The target is the catalytic subunit of molybdopterin synthase: MSDPRIGGIATFTGFVRGDPGVIAVEFDCSDAFIEDKLNEIAENLKKREGIVDVKIEHNRGRLNVGEQIAHFVVAGAHREEILSTLADAINRVKEQVHVSMREIRA

The starting design is a 76-residue minibinder: DEDDDKLEFIEDVLEELEEIAKDVLSFFKKTDPGFSGRVTLHFRERDEDDDKGFFEFTIYFNRGNDKPRFEVREVE

Co-folded model of the target and the binder:
């Protein structure tokens, strides 16, 4: 940690799960669309009391089982706001980005 | 007593992370394909009179698993 305002950092990494019959998922969206949504979410959540930074990365295209879908980082002063912000970030990405997601089955 | 306080702190943080894992799983229900995850929390927990130290907590959750697996490591 390099910022004195940071008391903690939480991360979430999501992966393609191998449900029965599923071999991949696909996110059919443009680079511009996903970057715009991720930036909007991150900027909004950064404004929360005690939050220092929010960073979100999300892959797109075809992802095979076991591949990383997304990675979230939330840095802030205390664990309560860090964890609640992380949960909200994940939910907002599911609501706003995963609309383009579909499964690919064997 | 210090060991008891540290154990209670660890248990409190794990409970909070378990709640996060349950919330995340509720967002990705049976109609949502292919999701599992890992939450990692690195932090130094302090208040005015208490310094618990620097810790890394990790909760793993995966398909069909109602109970997440967890790891805790004190970072020196």
């Amino acid at each position: 940690m390099s910022d004195p305002r940071i008391g903690g950092i939480a991360t979430f990494t999501g992966f393609v799960r191998g449900d029965p019959g599923v071999i991949a998922v696909e996110f059919d969206c443009s680079d511009a669309f996903i970057e715009d949504k991720l930036n909007e979410i991150a900027e909004n959540l950064k404004k929360r009391e005690g939050i220092v930074d929010v960073k979100i990365e999300h892959n797109r295209g075809r992802l095979n089982v076991g591949e990383q879908i997304a990675h979230f980082v939330v840095a802030g002063a205390h664990r309560e706001e860090i964890l609640s912000t992380l949960a909200d970030a994940i939910n907002r990405v599911k609501e706003q980005v995963h609309v383009s997601m579909r499964e690919i089955r064997a | 007593d210090e060991d008891d306080d540290k154990l209670e702190f660890i248990e409190d943080v794990l409970e909070e992370l378990e709640e996060i894992a349950k919330d995340v799983l509720s967002f990705f229900k049976k109609t949502d394909p292919g999701f599992s995850g890992r939450v990692t929390l690195h932090f130094r927990e302090r208040d005015e009179d208490d310094d618990k130290g620097f810790f890394e907590f990790t909760i793993y959750f995966n398909r069909g698993n109602d109970k997440p697996r967890f790891e805790v490591r004190e970072v020196e």

The site has two parts. The binder's first strand pairs with a target strand running from Gly7 to Phe15. Alongside, the binder's helix lies on a hydrophobic patch made of target Phe12, Leu83 and Ile90, flanked by Arg79 and Lys94. The loop joining the binder's helix and strand passes target Arg17 and Asp19. All structures and binding outcomes here are computational estimates, and none has been measured.

Each mutant is made from, and compared with, the parent: the best design so far.

## Mutant 1: Gly34Glu

Binder Gly34 sits in the connecting loop, where its backbone hydrogen-bonds to target Asp19. With glutamate there, the design is a poorer predicted binder and is set aside. No reliable bound structure emerges. The loop may need glycine's flexibility, and an acid near target Asp19 could also be repelled.

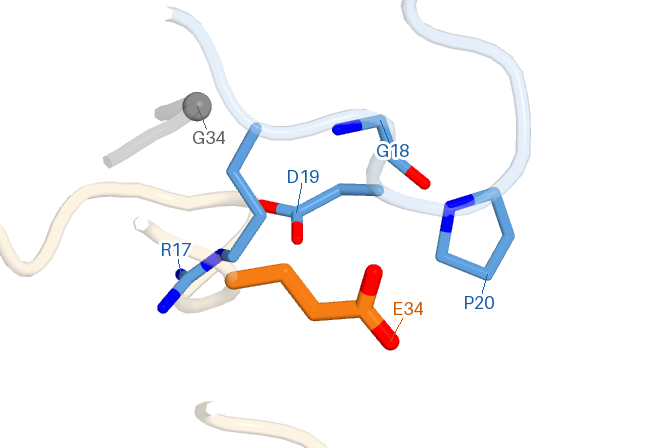
Gly34Glu laid onto the parent's pose, with the old residue gray, the new one orange and target Arg17, Gly18, Asp19 and Pro20 blue. Only one of the repeated predictions is pictured each time, with dashes for its possible hydrogen bonds; the text follows the consensus of the predictions, so the two can differ.

## Mutant 2: Phe27Gln + Phe35Pro + Arg63Asp

In the binder's helix, Phe27 rests against target Asn91 and Lys94. In its loops, Phe35 contacts target Phe12, Gly14 and Arg17, while Arg63 grazes target Arg17 and Asp19. The mutant is a comparable predicted binder, so the parent stays. Gln27 and Pro35 preserve the old packing, which may be why little changes even though the loop's backbone hydrogen bonds rearrange.

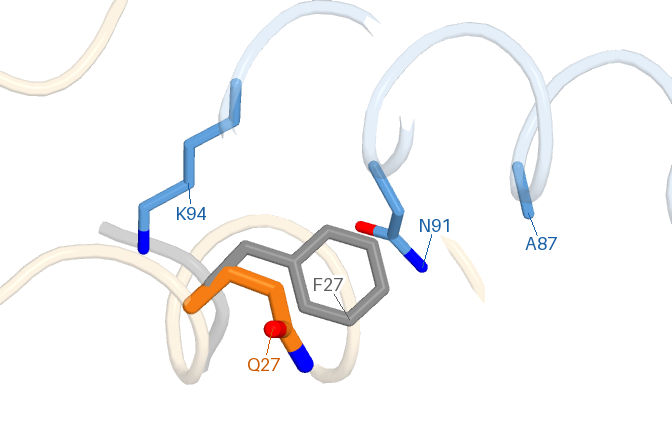
Phe27Gln beside target Ala87, Asn91 and Lys94.

## Mutant 3: Ile20Leu + Val24Ile + Pro33Glu

The binder's helical Ile20 and Val24 touch target Leu83 and Ile90, respectively, and its loop residue Pro33 lies against target Val25, Met101 and Glu103. This combination is a far better predicted binder and becomes the parent.

Leu20 now meets target Ala87, as does binder Phe27, and Ile24 reaches target Phe12 as well as Ile90. Glu33 lands near the target's acidic Asp19 and Glu103, which looks unfavorable. A snugger hydrophobic fit along the helix is a plausible explanation, but no single replacement can take the credit.

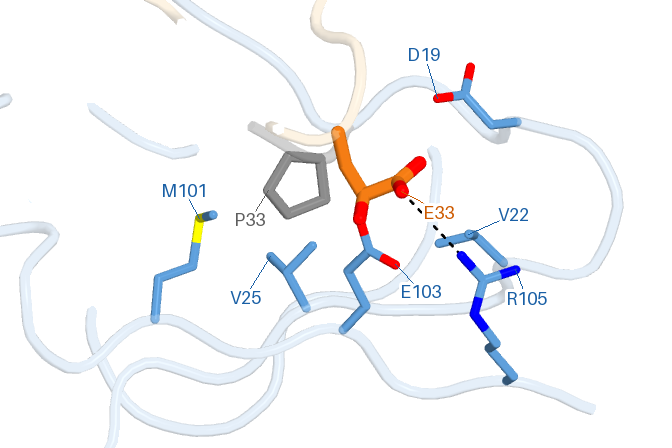
Pro33Glu among target Asp19, Val25, Met101 and Glu103.

## Mutant 4: Ile24Trp + Ser36Leu + Gly37Thr

Binder Ile24 contacts target Phe12 and Ile90. On the binder's strand, Ser36 pairs with the backbone of target Phe15, and Gly37 skims target Phe12, Thr13 and Gly14. The result is a far poorer predicted binder, with no convincing placement on the target. All three side chains grow, so crowding is a reasonable suspicion.

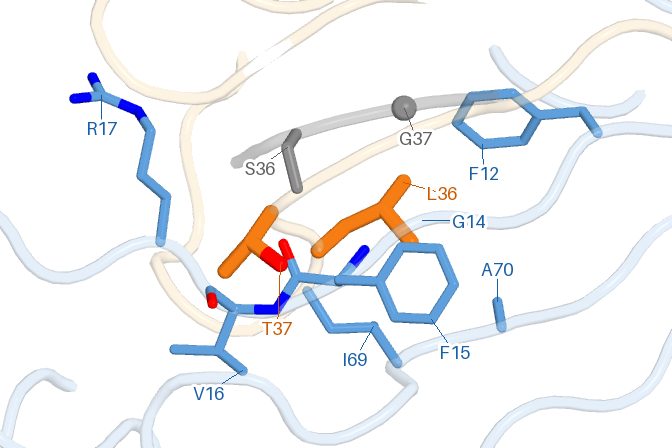
Ser36Leu + Gly37Thr laid onto the parent's pose, near target Phe12, Gly14, Phe15 and Arg17.

## Mutant 5: Ser36Leu + Arg38Leu + Asn65Lys

Binder Ser36 and Arg38 pair with the backbones of target Phe15 and Thr13, and the arginine also leans on target Phe15. The binder's loop residue Asn65 has no lasting contact. This mutant is a much poorer predicted binder. The strand pairing survives and Leu36 reaches target Arg17, but Leu38 loses the packing against target Phe15. That loss may contribute, though the three effects cannot be separated here.

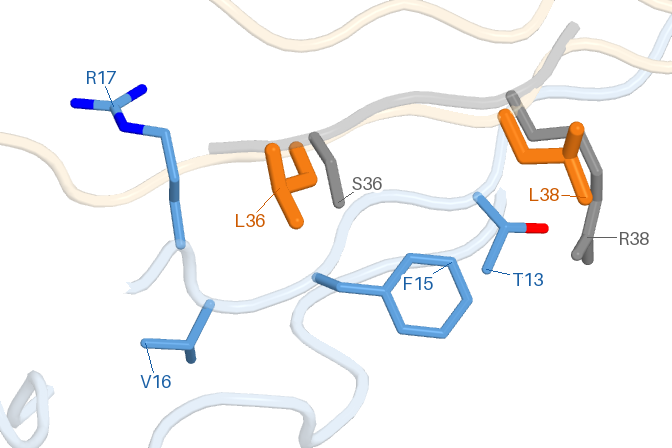
Ser36Leu + Arg38Leu across from target Thr13, Phe15, Val16 and Arg17.

## Mutant 6: Asn62Asp

Asn62, in a later binder loop, rests against target Arg17. Swapping its amide for an acid gives a far poorer predicted binder. Asp62 forms no salt bridge with that arginine and loses steady contact altogether. Binder Arg63 also loses its hydrogen bond to target Arg17, and distant contacts with target Lys94 and Arg79 disappear. The cost may come from a wider shift in how this particular design sits.

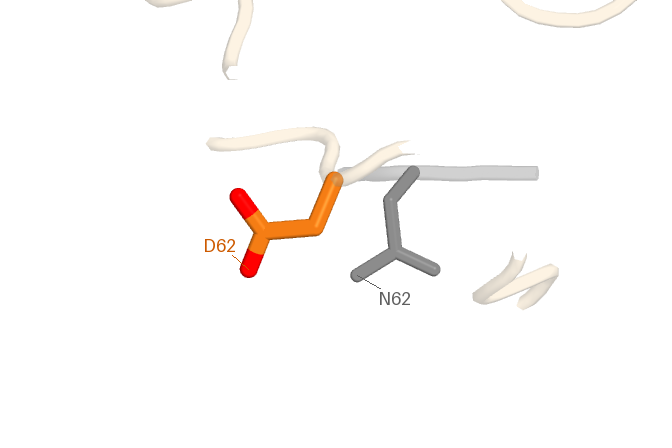
Asn62Asp with the parent laid onto the new pose and no target residue close enough to draw.

## Mutant 7: Ser36Leu

Here binder Ser36, the backbone partner of target Phe15, changes alone. The mutant is a far poorer predicted binder, so this replacement could account for much of the decline in mutants 4 and 5. Leu36 keeps the pairing and touches target Arg17, but binder Asn62 loses that same arginine and binder Arg38 slips off target Phe15. Leucine seems to gain its contact at its neighbors' expense.

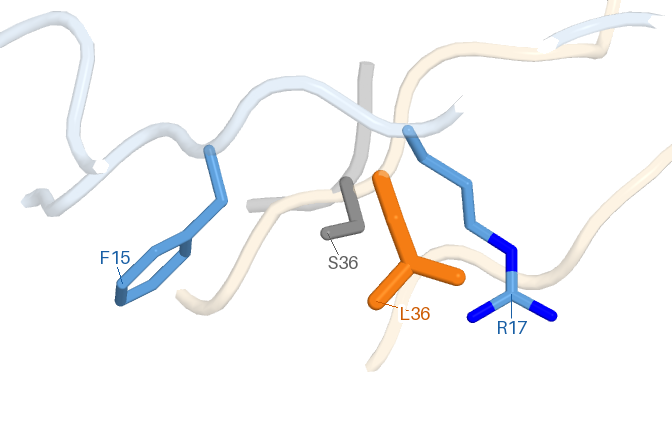
Ser36Leu next to target Phe15 and Arg17.

## Mutant 8: Asp32Gly

In the parent's connecting loop, Asp32 only brushes target Lys94 and Glu103. The glycine version is about as good a predicted binder and is not carried forward. Gly32 also makes only glancing contact, suggesting that the side chain contributes little. Binder Gly34 loses its hydrogen bond to target Asp19 at no apparent cost.

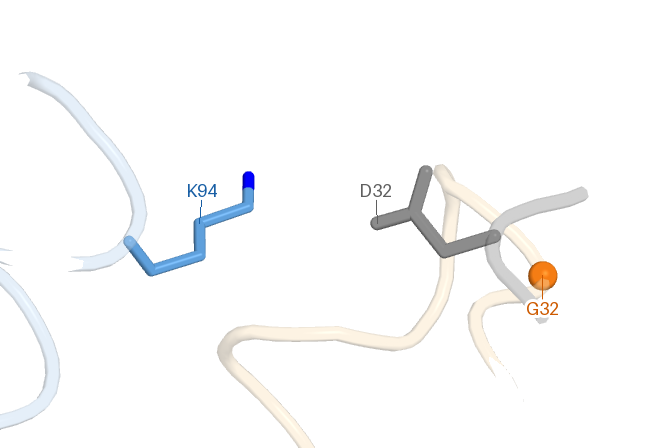
Asp32Gly near target Lys94.

## Mutant 9: Phe9Ile + Phe35Asp + Arg44Pro

The binder's helical Phe9 grazes target Arg79, its Phe35 lightly touches target Phe12, Phe15, Arg17 and Ile69, and its Arg44 pairs with the backbone of target Gly7. Together the replacements make a far poorer predicted binder, whose position on the target is uncertain. Proline lacks the amide hydrogen used in strand pairing, and aspartate brings charge to a largely hydrophobic spot. Either could be responsible.

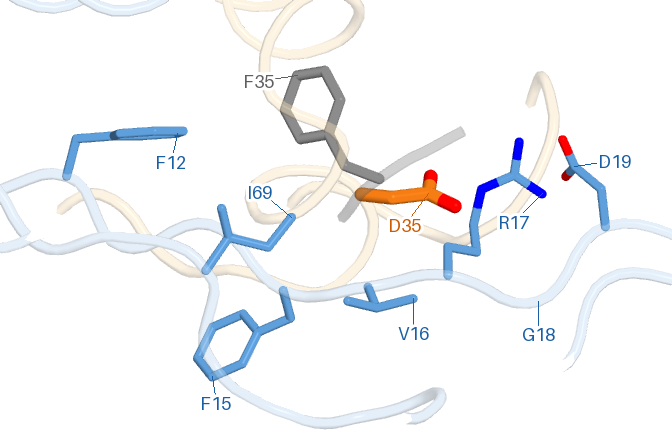
Phe35Asp laid onto the parent's pose, near target Phe12, Phe15, Arg17 and Ile69.

## Mutant 10: Phe43Ile

Phe43, late in the binder's first strand, lies against target Arg79. The isoleucine mutant is a better predicted binder and takes over as parent. Ile43 keeps that contact, while binder Glu33 gains a hydrogen bond and packing with target His98, and contacts with target Asp19 and Leu83 drop away. Beta-branched side chains suit strands, which may explain a gain that the local contacts do not.

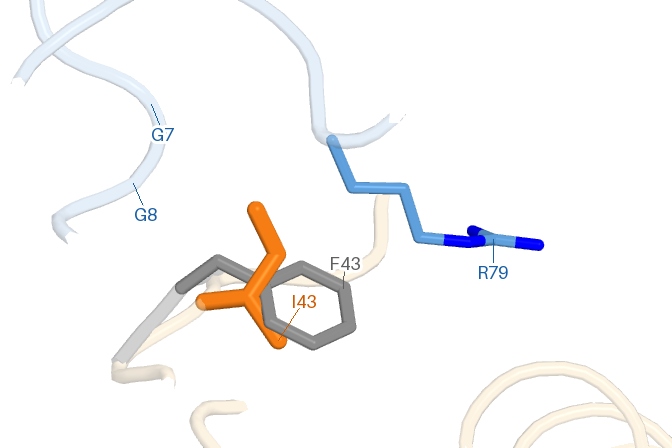
Phe43Ile beside target Gly7, Gly8 and Arg79.

## Mutant 11: Phe35Tyr

In the new parent, Phe35 sits against target Phe12 and makes a backbone hydrogen bond to target Arg17. Adding a hydroxyl yields a far poorer predicted binder. Tyr35 keeps the hydrogen bond but loses the ring contact, and the binder's strand gives up contacts with target Phe15 and Thr11. The polar tip probably fits badly in this hydrophobic corner, and new bonds to target Lys94 do not compensate.

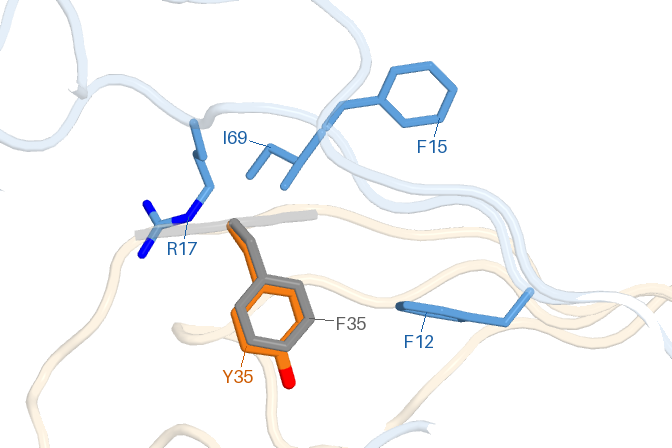
Phe35Tyr among target Phe12, Phe15, Arg17 and Ile69.

## Mutant 12: Gly34Arg + Phe35Ala + Arg38Leu

Binder Gly34 and Phe35 both hydrogen-bond to target Arg17, while Phe35 and Arg38 cover target Phe12 and Phe15, respectively. This mutant is a much poorer predicted binder. Arg34 finds a salt bridge with target Glu103, but Ala35 and Leu38 no longer cover the two rings. The lost packing, or the loss of a flexible glycine, likely outweighs the new charge pair.

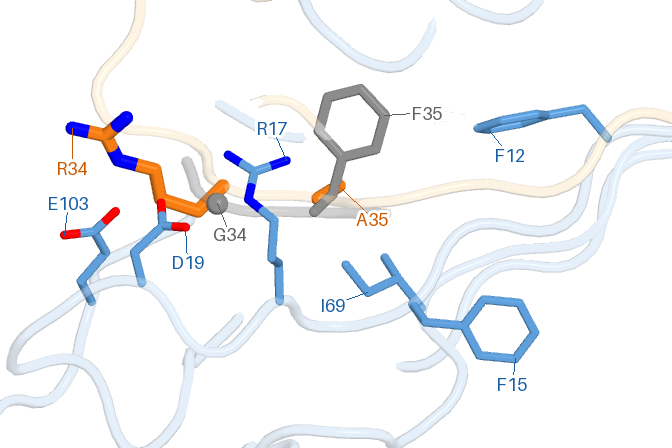
Gly34Arg + Phe35Ala with target Phe12, Phe15, Arg17 and Glu103.

## Mutant 13: Ser36Phe

Binder Ser36 still pairs with the backbone of target Phe15. With phenylalanine, the design is a similar predicted binder, and the parent is retained. Phe36 keeps the pairing and spreads over target Phe15, Val16 and Arg17 without displacing other contacts. Size alone therefore seems not to explain the leucine result, although the parents differ.

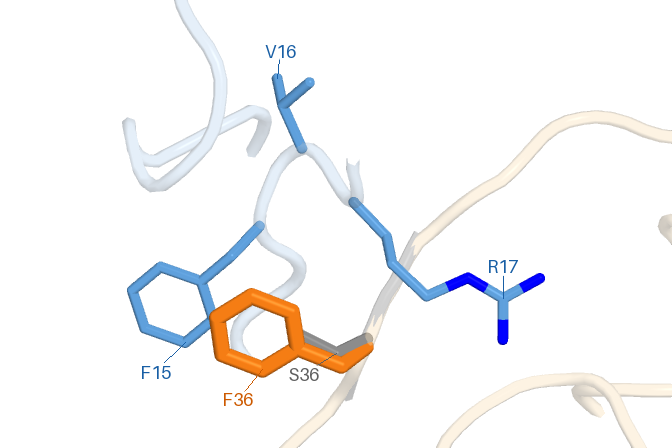
Ser36Phe alongside target Phe15, Val16 and Arg17.

## Mutant 14: Asp12His

Asp12, on the binder's helix, is just within reach of target Arg79. The mutant is neither a better nor a poorer predicted binder, and it is not kept. His12 makes no lasting contact, consistent with a peripheral position.

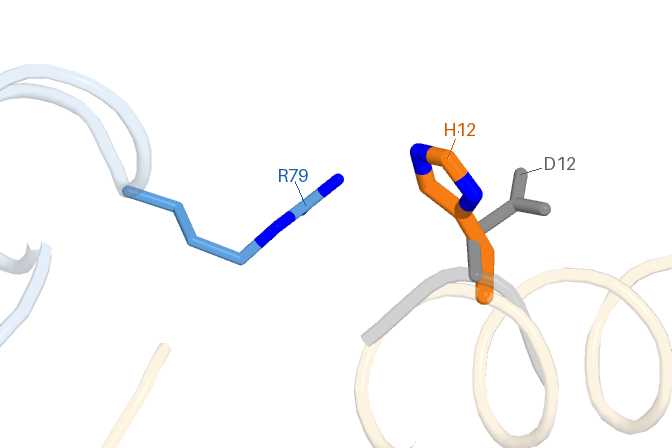
Asp12His near target Arg79.

## Mutant 15: His42Glu + Asn62Asp + Asn65Lys

On the binder's strand, His42 pairs with the backbone of target Ile9. In its later loop, Asn62 touches target Arg17 and Asn65 has no regular partner. The triple mutant is a better predicted binder and becomes the parent.

Glu42 keeps the pairing, while neither Asp62 nor Lys65 holds the target. Elsewhere, binder Thr31 gains a hydrogen bond and Glu33 a salt bridge, both to target Lys94, which may offset contacts lost at target Phe15 and Arg17. The contacts do not reveal which replacement helps. Asn62Asp is very costly alone in an earlier parent, so its effect appears to depend on context.

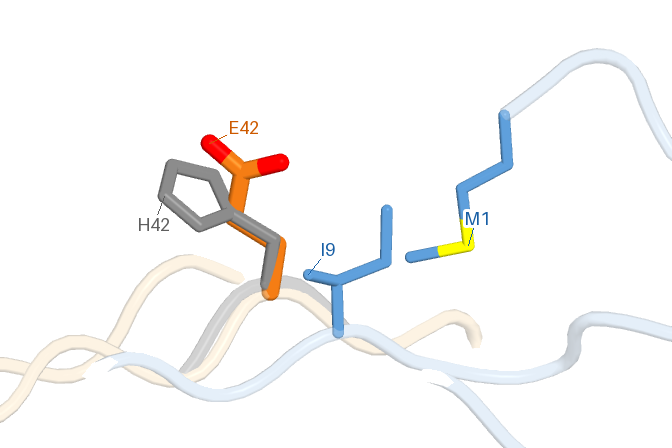
His42Glu beside target Met1 and Ile9.

## Mutant 16: Leu17Gly + Phe27Pro + Glu33Asn

Along the binder's helix, Leu17 contacts target Leu83, and Phe27 covers target Ala87, Ile90 and Asn91. Binder Glu33 engages target Lys94, His98 and Met101. Replacing all three produces a far poorer predicted binder with no dependable bound structure. Glycine and proline both tend to destabilize helices, and asparagine cannot form a salt bridge, so fold and interface may suffer together.

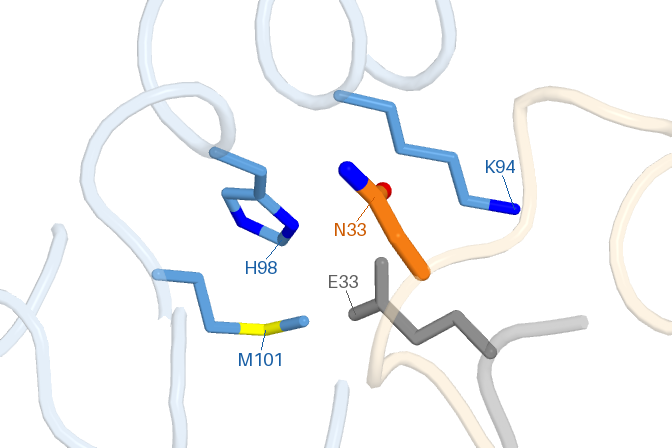
Glu33Asn with target Lys94, His98 and Met101.

## What this target wants

The best design is mutant 15, a far better predicted binder than the starting design, with a confidently modelled interface. It carries Ile20Leu + Val24Ile + Pro33Glu + His42Glu + Phe43Ile + Asn62Asp + Asn65Lys.

Its sequence is: DEDDDKLEFIEDVLEELEELAKDILSFFKKTDEGFSGRVTLEIRERDEDDDKGFFEFTIYFDRGKDKPRFEVREVE

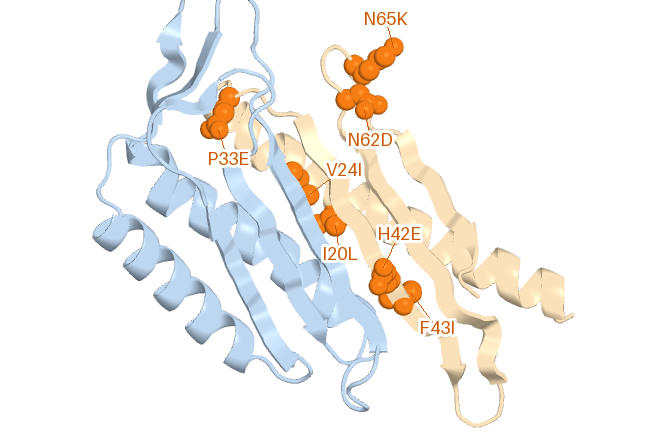
The final complex, with the target pale blue, the binder pale orange and side chains that differ from the start shown as orange spheres.

The predictions favor a binder strand whose positions 36, 38, 40, 42 and 44 pair with the backbones of target Phe15, Thr13, Thr11, Ile9 and Gly7. Serine or phenylalanine suits position 36, and isoleucine is preferred over phenylalanine at 43, against target Arg79.

On the binder's helix, they favor hydrophobic side chains: Leu17, Leu20, Ile24, Phe27 and Phe28 cover target Leu83, Ala87, Ile90 and Phe12. Acids sit at the edges, with binder Glu16 meeting target Arg79 and binder Glu33 meeting target Lys94. The connecting loop fares best with glycine at 34 and a nonpolar residue at 35 that reaches target Phe12.

The clearest things to avoid, each tested alone, are glutamate at 34, tyrosine at 35 and leucine at 36. Combined replacements also argue, less directly, against extra bulk at 24 and 37, leucine at 38, and residues that break the helix or the paired strand.